Scientist: How does a nanobody grip a surface where greasy side chains lie among charged ones? It has to cover the former without stranding the latter away from water or a partner. The target here is a haloacid dehalogenase from Pseudomonadota.

Target sequence: MLDIYYADFDTTVIPSDPGCLELAGSIDLDAHRSLAALFDKARQAGADLRYFDDTLLEPEQVVILLNILMTNEYVLEGNEHALAAFNSMRDLLERAAKRGVGLVAFAD

Starting nanobody: DVQLVESGGGLVQAGGSLRLSCAASGFTGSTLLEYWGRQAPGKGREWVSGIRADDGGIAYASSVKGRFTISRDNAKNTLYLQMNNLKPEDTALYYCAKLTSLDIIPGTYRFSVYWGQGTQVTVSS

Backbone model:
């Protein structure tokens, strides 16, 4: 399970643990894999959200990942599992973007 | 026509000061975050300082805290960075950025990040 927390806009290094950070959501391995094509595009664009490593997305990278998802939803057509993962990830990213914050993800 | 235009860069000796300006025009929707970043030769981009629109919160990277001051003139729609006690390691292309949201229908938002082209700051030893 990858647990994802809000990271205030001044967070530029990954904290050692989530501490008192507010949980934004979680994604399991199957859900992350179902979106692999979109995560690969986002990585190439500078917004890398990995499953097996701790990751920090600054606010601009949150918007980059969100826009990649929004413009590439069509590649998931007919895949109910991937669309469910997409909607969950999109909602999480939209909440962070609206708040002007980043995200930090802790693998385990 | 959306624009972010930086100015105020230049060559300065170590210990000197510069004030950067970022004039914004043509924006619609709401500003969520405004910030300064920099990119030194051969290095990745580094976040420097930002202002969050919702509560006016200001933050600085540890490398510039106490030396740089971010501010905004809402009447001129301009973001500033006052840089004091400059060091050779502050040498970089400085750019401003703006994160915006546009409410296209209730509960549906479009988010955008805009960057200026940057202004060069060179600090000689």
């Amino acid at each position: 399970m990858l647990d994802i927390y809000y990271a205030d806009f001044d967070t530029t290094v990954i904290p050692s643990d989530p501490g008192c950070l507010e949980l934004a959501g979680s994604i399991d391995l199957d859900a992350h894999r179902s979106l692999a094509a979109l995560f690969d595009k986002a990585r190439q664009a500078g917004a890398d959200l990995r499953y097996f490593d701790d990751t920090l997305l600054e606010p601009e990278q949150v918007v980059i990942l969100l826009n990649i998802l929004m413009t590439n939803e069509y590649v998931l057509e007919g895949n109910e599992h991937a669309l469910a993962a997409f909607n969950s990830m999109r909602d999480l990213l939209e909440r962070a973007a609206k708040r002007g914050v980043g995200l930090v993800a802790f693998a385990d | 026509d959306v624009q972010l235009v930086e100015s105020g860069g230049g060559l300065v000796q170590a210990g000197g000061s510069l004030r950067l300006s970022c004039a914004a025009s043509g924006f619609t929707g709401s500003t969520l975050l405004e910030y300064w970043g920099r990119q030194a030769p051969g290095k990745g981009r580094e976040w420097v300082s930002g202002i969050r629109a919702d509560d006016g919160g200001i933050a600085y990277a540890s490398s510039v805290k106490g030396r740089f001051t971010i501010s905004r003139d809402n009447a001129k729609n301009t973001l500033y960075l006052q840089m004091n006690n400059l060091k050779p390691e502050d040498t970089a292309l400085y750019y401003c950025a703006k994160l915006t949201s546009l409410d296209i229908i209730p509960g549906t938002y479009r988010f955008s990040v805009y960057w200026g082209q940057g202004t060069q700051v060179t600090v000689s030893s």

Colleague: On the target, a loop places F9 between the acidic D8 and D10, while helices present P59, V63, L66 and A97 alongside the charged E60 and K98. Numbering runs sequentially along each chain, not by an antibody scheme. All the structures and binding effects we discuss are computed, and none is measured.

Scientist: Each round is compared with the parent sequence, the best design so far. We begin with F to Y at position 111, in the binder's CDR3, where phenylalanine rests against target V63, L66, A97 and K98. Does the variant retain less affinity?

Colleague: Yes, it is predicted to retain far less, so F111 stays. No reliable bound structure emerges. The added hydroxyl may be hard to accommodate in this particular sequence, but there are no contacts to confirm that.

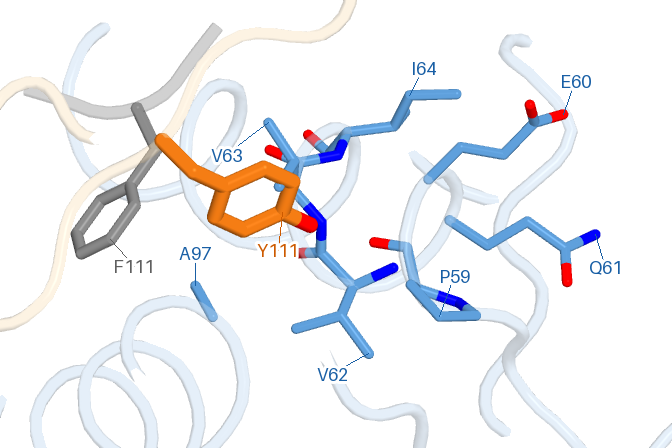
F to Y at position 111, overlaid on the parent's pose near target V63 and A97, with the old side chain gray, the new one orange and target residues blue. Dashes in these pictures mark polar contacts in a single prediction; the text follows the consensus of the predictions, so the two can differ.

Scientist: The binder's L99, also in CDR3, touches target V63. Does L to T at position 99 weaken the interaction?

Colleague: Yes, the modelled interaction weakens greatly, and leucine remains. The variant cannot be placed with confidence. Threonine is smaller and more polar, so it probably covers this nonpolar spot poorly.

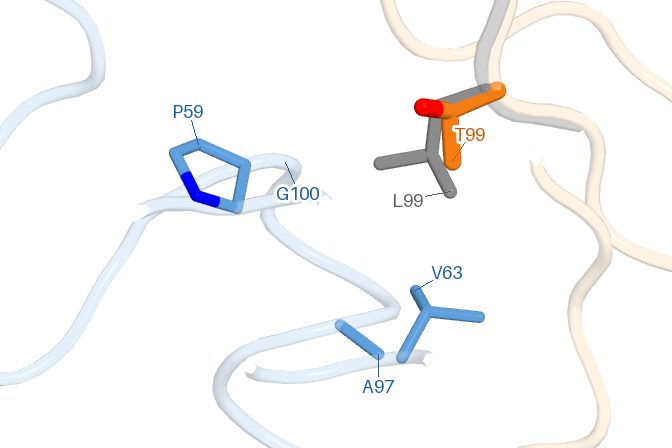
L to T at position 99, overlaid on the parent's pose near target P59, V63 and A97.

Scientist: In CDR2, G50 only grazes target F9. Is the nanobody a worse binder after G to D at position 50?

Colleague: Yes, it is predicted to bind far worse, and the change is dropped. Its placement is uncertain, but a carboxylate here might be repelled by target D8 and D10.

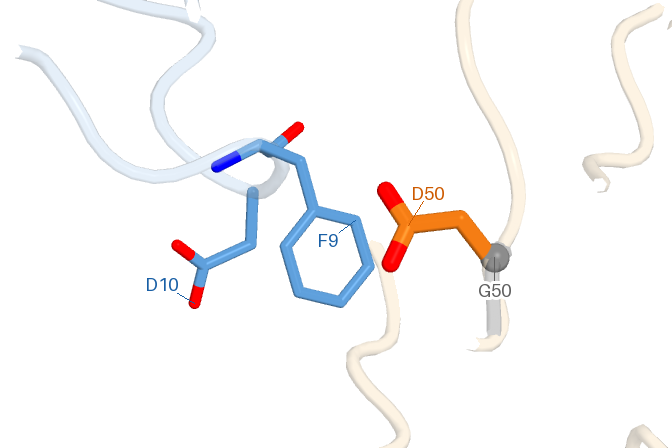
G to D at position 50, overlaid on the parent's pose beside target F9 and D10.

Scientist: L32 in CDR1 just brushes target A97 and K98. Is binding preserved, improved or reduced following L to I at position 32?

Colleague: Greatly improved, in the prediction, and this becomes the parent sequence. I32 settles against target K98. Branching nearer the backbone may improve the fit or steady CDR1, though so modest a contact hardly explains so large a gain.

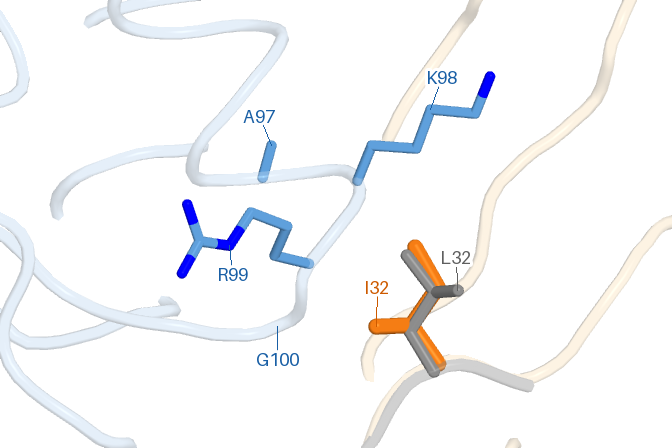
L to I at position 32, with target A97, K98, R99 and G100.

Scientist: In this parent, the binder's F111 lies against target V63, L66, A97 and K98, and its backbone hydrogen-bonds to N67. Does F to D at position 111 leave less affinity?

Colleague: Yes, far less by the computation, so it is rejected. There is no dependable pose. Aspartate presumably strips away the ring's packing and puts a charge against largely nonpolar surface.

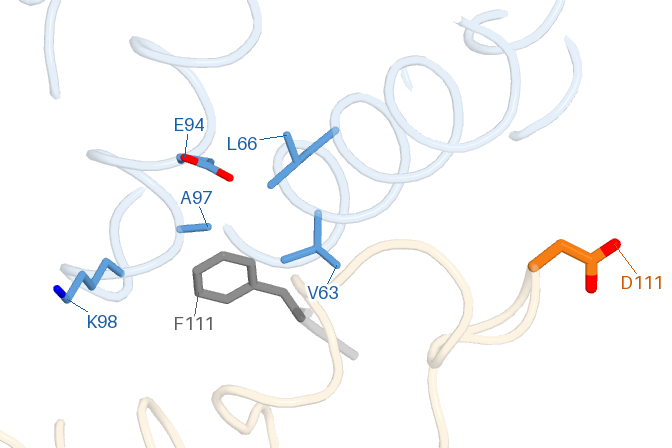
F to D at position 111, overlaid on the parent's pose among target V63, L66, E94, A97 and K98.

Scientist: G57 in CDR2 scarcely reaches target F9. Does G to F at position 57 weaken the interaction?

Colleague: No, the predicted interaction is essentially unaffected, and the parent stands. The new ring lies against target D8, F9 and D10, while the binder's I32 loses its packing with K98. Covering acidic groups with a nonpolar ring may cost about as much as the added contact gains.

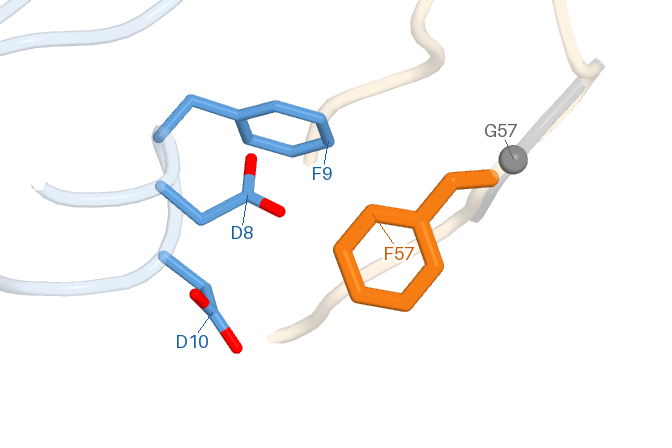
G to F at position 57, with target D8, F9 and D10.

Scientist: Now F to Y at position 111 returns, with I32 present. The phenylalanine has the same helical neighbours and its backbone bond to target N67. Is this a worse binder than the parent sequence?

Colleague: No, it is expected to bind about the same, and F111 is kept. Tyrosine preserves those contacts and reaches target E94, but the binder's Y109 loses its hydrogen bond and packing with K98. Since this change does so badly in the starting design, its effect seems to depend on the surrounding sequence.

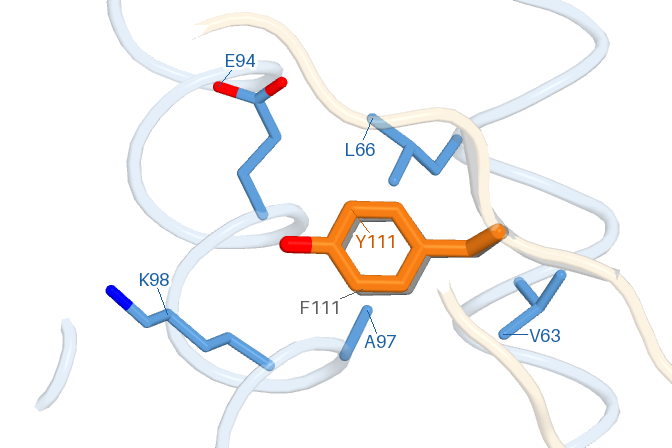
F to Y at position 111, with target V63, L66, E94, A97 and K98.

Scientist: What about F to I at position 111, giving up that ring against the target helices for a branched hydrocarbon? Is binding preserved, improved or reduced?

Colleague: Reduced, as modelled, so the parent is unchanged. Isoleucine still meets target V63, A97 and K98, but loses L66 and the backbone bond to N67. The binder's L99 picks up target P59. Hydrophobicity alone seems insufficient at 111, where a ring's reach and breadth probably matter.

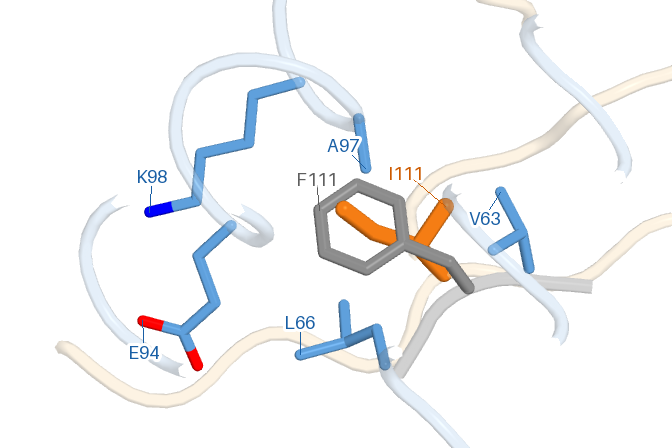
F to I at position 111, with target V63, L66, E94, A97 and K98.

Scientist: Next door in CDR3, S112 makes only glancing contact with target V63. Does the variant with S to V at position 112 retain less affinity?

Colleague: No, its computed affinity is about the same, and serine stays. Valine likewise only skims V63, although the binder's L99 gains contact with target P59. Position 112 may be too peripheral for extra hydrocarbon to help.

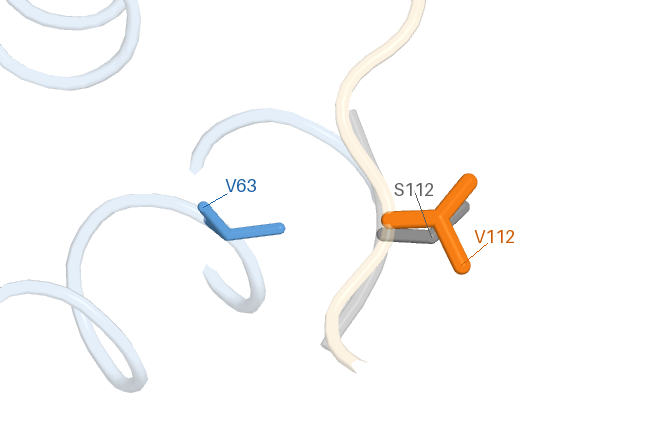
S to V at position 112, beside target V63.

Scientist: Back to the binder's G50, at the fringe of target F9. Does G to K at position 50 weaken the interaction?

Colleague: No, it is predicted to be essentially unaffected, so glycine remains. Lysine lies against F9 and hydrogen-bonds to its backbone. Elsewhere, binder W47 gains a hydrogen bond to target E58, and binder L99 reaches P59. But the binder gives up W47's packing with F9, R52's salt bridge to D8 and Y109's hydrogen bond to K98. Gains and losses plausibly cancel. Since lysine fits, aspartate's trouble looks more like charge than size.

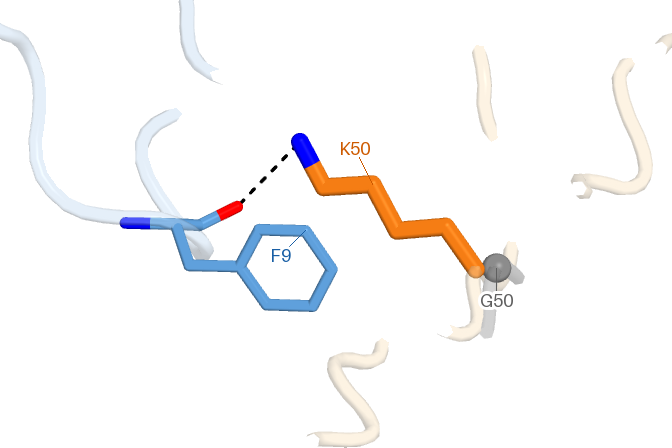
G to K at position 50, beside target F9.

Scientist: In the parent's CDR2, R52 forms that salt bridge to target D8 and leans on F9. Is the nanobody a worse binder after R to I at position 52?

Colleague: Yes, far worse in the prediction, and arginine is retained. No trustworthy arrangement appears. Isoleucine lacks both the reach and the positive charge that probably suit this acidic loop.

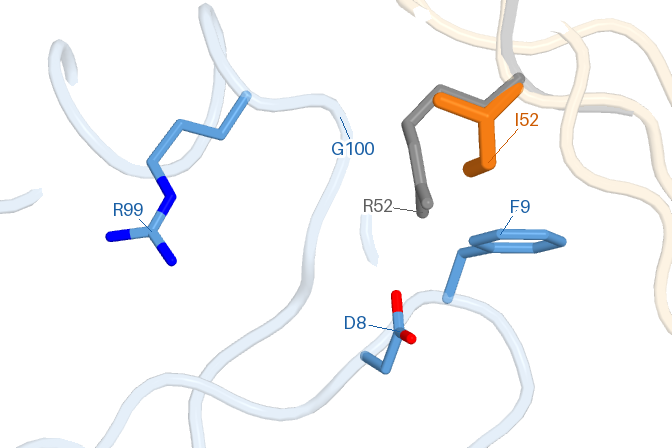
R to I at position 52, overlaid on the parent's pose near target D8, F9, R99 and G100.

Scientist: Take the binder's L99 again, against target V63. Is binding preserved, improved or reduced following L to F at position 99?

Colleague: Predicted binding is reduced, and the change is set aside. The ring touches target P59, V63 and A97, yet the binder loses W47's contact with T12, Y109's hydrogen bond to K98 and F111's backbone bond to N67. The extra bulk may nudge the rest of the interface out of place.

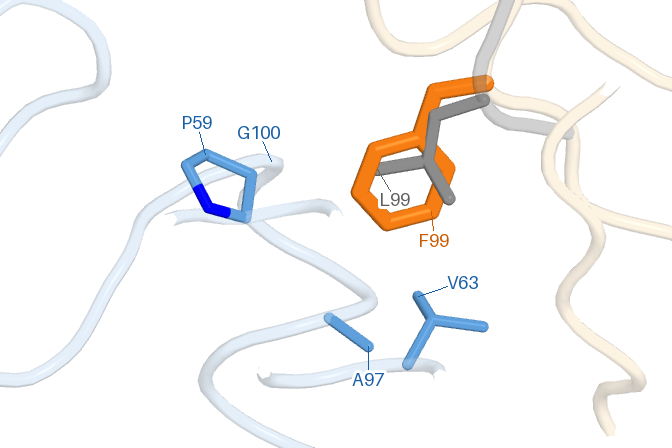
L to F at position 99, with target P59, V63, A97 and G100.

Scientist: F to S at position 111 replaces the ring that spans target V63, L66, A97 and K98. Does this variant retain less affinity than the parent sequence?

Colleague: Yes, it is computed to retain far less, so phenylalanine stays. The bound geometry is unresolved, but a small polar serine would likely leave that patch uncovered.

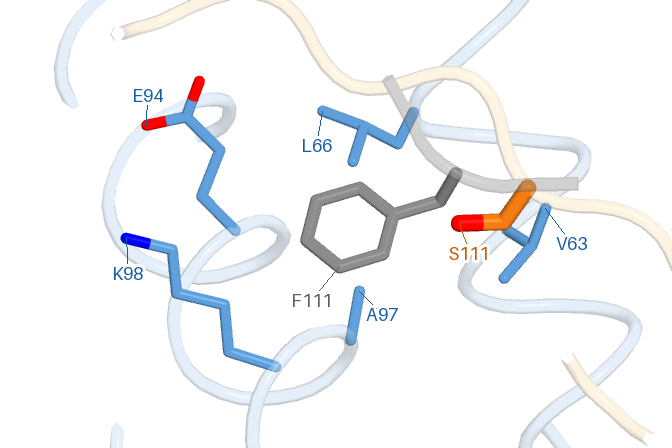
F to S at position 111, with target V63, L66, E94, A97 and K98.

Scientist: The binder's G57 still has only its faint contact with target F9. Does G to K at position 57 weaken the interaction?

Colleague: No, the modelled interaction tightens, and K57 joins I32 in the parent sequence. Lysine forms salt bridges with target D8 and D10 while lying along F9. Phenylalanine reaches the same residues without benefit, which suggests that complementary charge makes the difference.

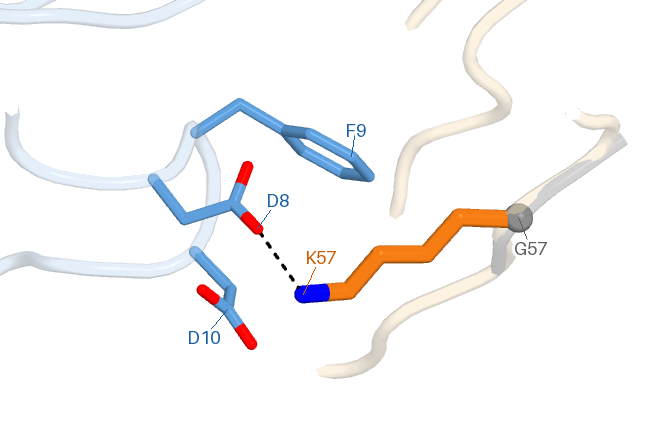
G to K at position 57, with target D8, F9 and D10.

Scientist: With K57 in place, the binder's R52 still pairs with target D8 and touches F9. Is it a worse binder after R to Q at position 52?

Colleague: Yes, it is expected to bind far worse, and R52 is kept. The complex cannot be modelled confidently. Glutamine can hydrogen-bond but, like isoleucine, is shorter than arginine and neutral. K57 apparently cannot stand in for the arginine.

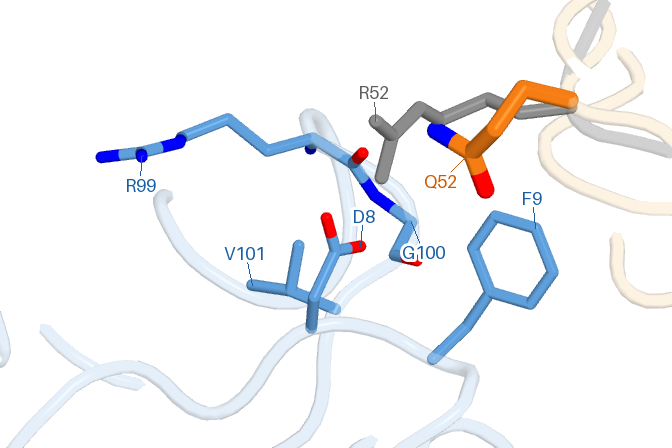
R to Q at position 52, overlaid on the parent's pose near target D8, F9, R99, G100 and V101.

Scientist: And L to I at position 99, where leucine contacts target V63? Is binding preserved, improved or reduced?

Colleague: Improved, according to the prediction, so I99 is carried forward with I32 and K57. Its packing shifts from target V63 to P59 and E60. Threonine shares the branching but is polar, and phenylalanine is nonpolar but bulkier, so shape, size and hydrophobicity probably all count.

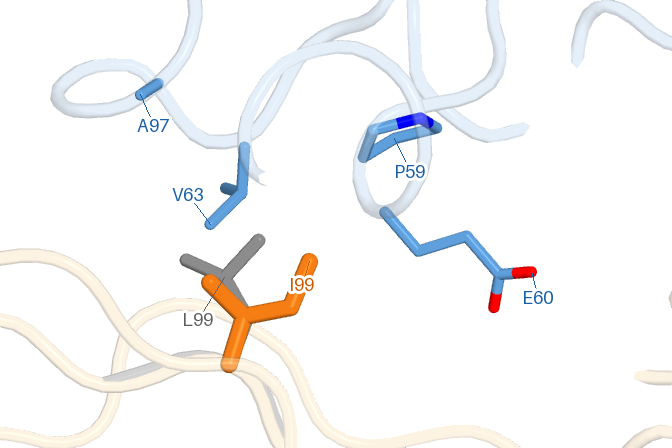
L to I at position 99, with target P59, E60, V63 and A97.

Scientist: In this parent, the binder's F111 keeps its contacts with target V63, L66, A97, K98 and N67. Does F to Y at position 111 leave less affinity here?

Colleague: No, predicted affinity is about the same, and the parent stands. Tyrosine reproduces those contacts, while the binder's Y109 stops packing against target K98. The hydroxyl seems tolerated but brings no evident advantage.

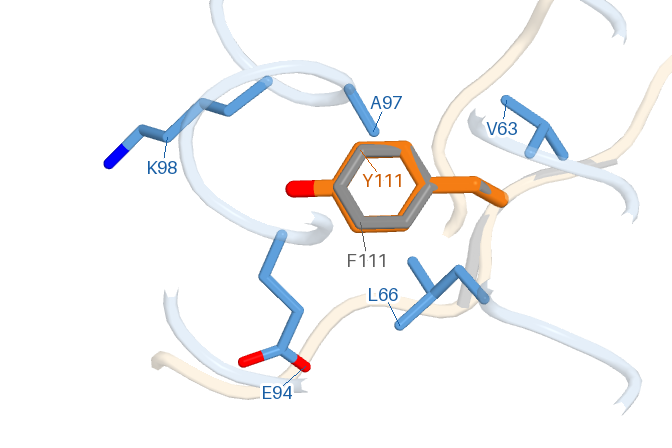
F to Y at position 111, among target V63, L66, E94, A97 and K98.

Scientist: Y109 itself, in CDR3, rests on target K98 and hydrogen-bonds to it. Does Y to F at position 109 weaken the interaction?

Colleague: No, the computed interaction is essentially unaffected, and tyrosine stays. Without its hydroxyl, the ring leaves K98 and lies against target N67. That alternative contact may compensate, or the original hydrogen bond may contribute little.

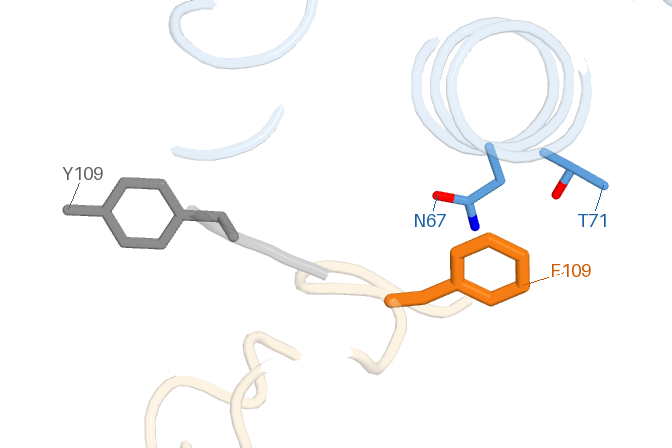
Y to F at position 109, with the parent overlaid on the new pose near target N67 and T71.

Scientist: Which design ranks highest overall?

Colleague: The one combining L to I at position 32, G to K at position 57 and L to I at position 99. It is predicted to bind far better than the start, and its interface is modelled with confidence.

Final nanobody: DVQLVESGGGLVQAGGSLRLSCAASGFTGSTILEYWGRQAPGKGREWVSGIRADDGKIAYASSVKGRFTISRDNAKNTLYLQMNNLKPEDTALYYCAKITSLDIIPGTYRFSVYWGQGTQVTVSS

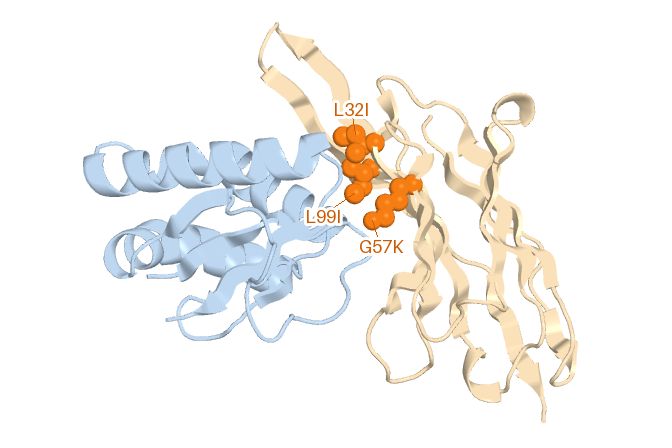
The whole final complex, with the target pale blue, the binder pale orange and the side chains that differ from the start as orange spheres.

Scientist: So what does this target want from a binder?

Colleague: At the target's acidic loop, the predictions favor long, positive side chains. Binder R52 pairs with D8, and binder K57 with D8 and D10, while both help the binder's L33, W47 and A59 surround F9.

Against the target helices, they favor an aromatic ring at binder position 111, with phenylalanine more dependable than tyrosine, and a medium-sized hydrocarbon at 99, where isoleucine does best. Isoleucine is also preferred at 32, although direct contacts do not explain why. Target E60 is met by the binder's Y35, V113 and W115, whose individual importance these rounds leave untested.

The predictions argue against an acid at binder position 50, shorter neutral residues at 52, threonine or a bulky ring at 99, and loss of the ring at 111, especially to a small polar or acidic residue. Positions 109 and 112 tolerate the changes tried. Extra contact alone is not enough: the favored side chains match the local charge and shape while leaving the rest of the interface intact.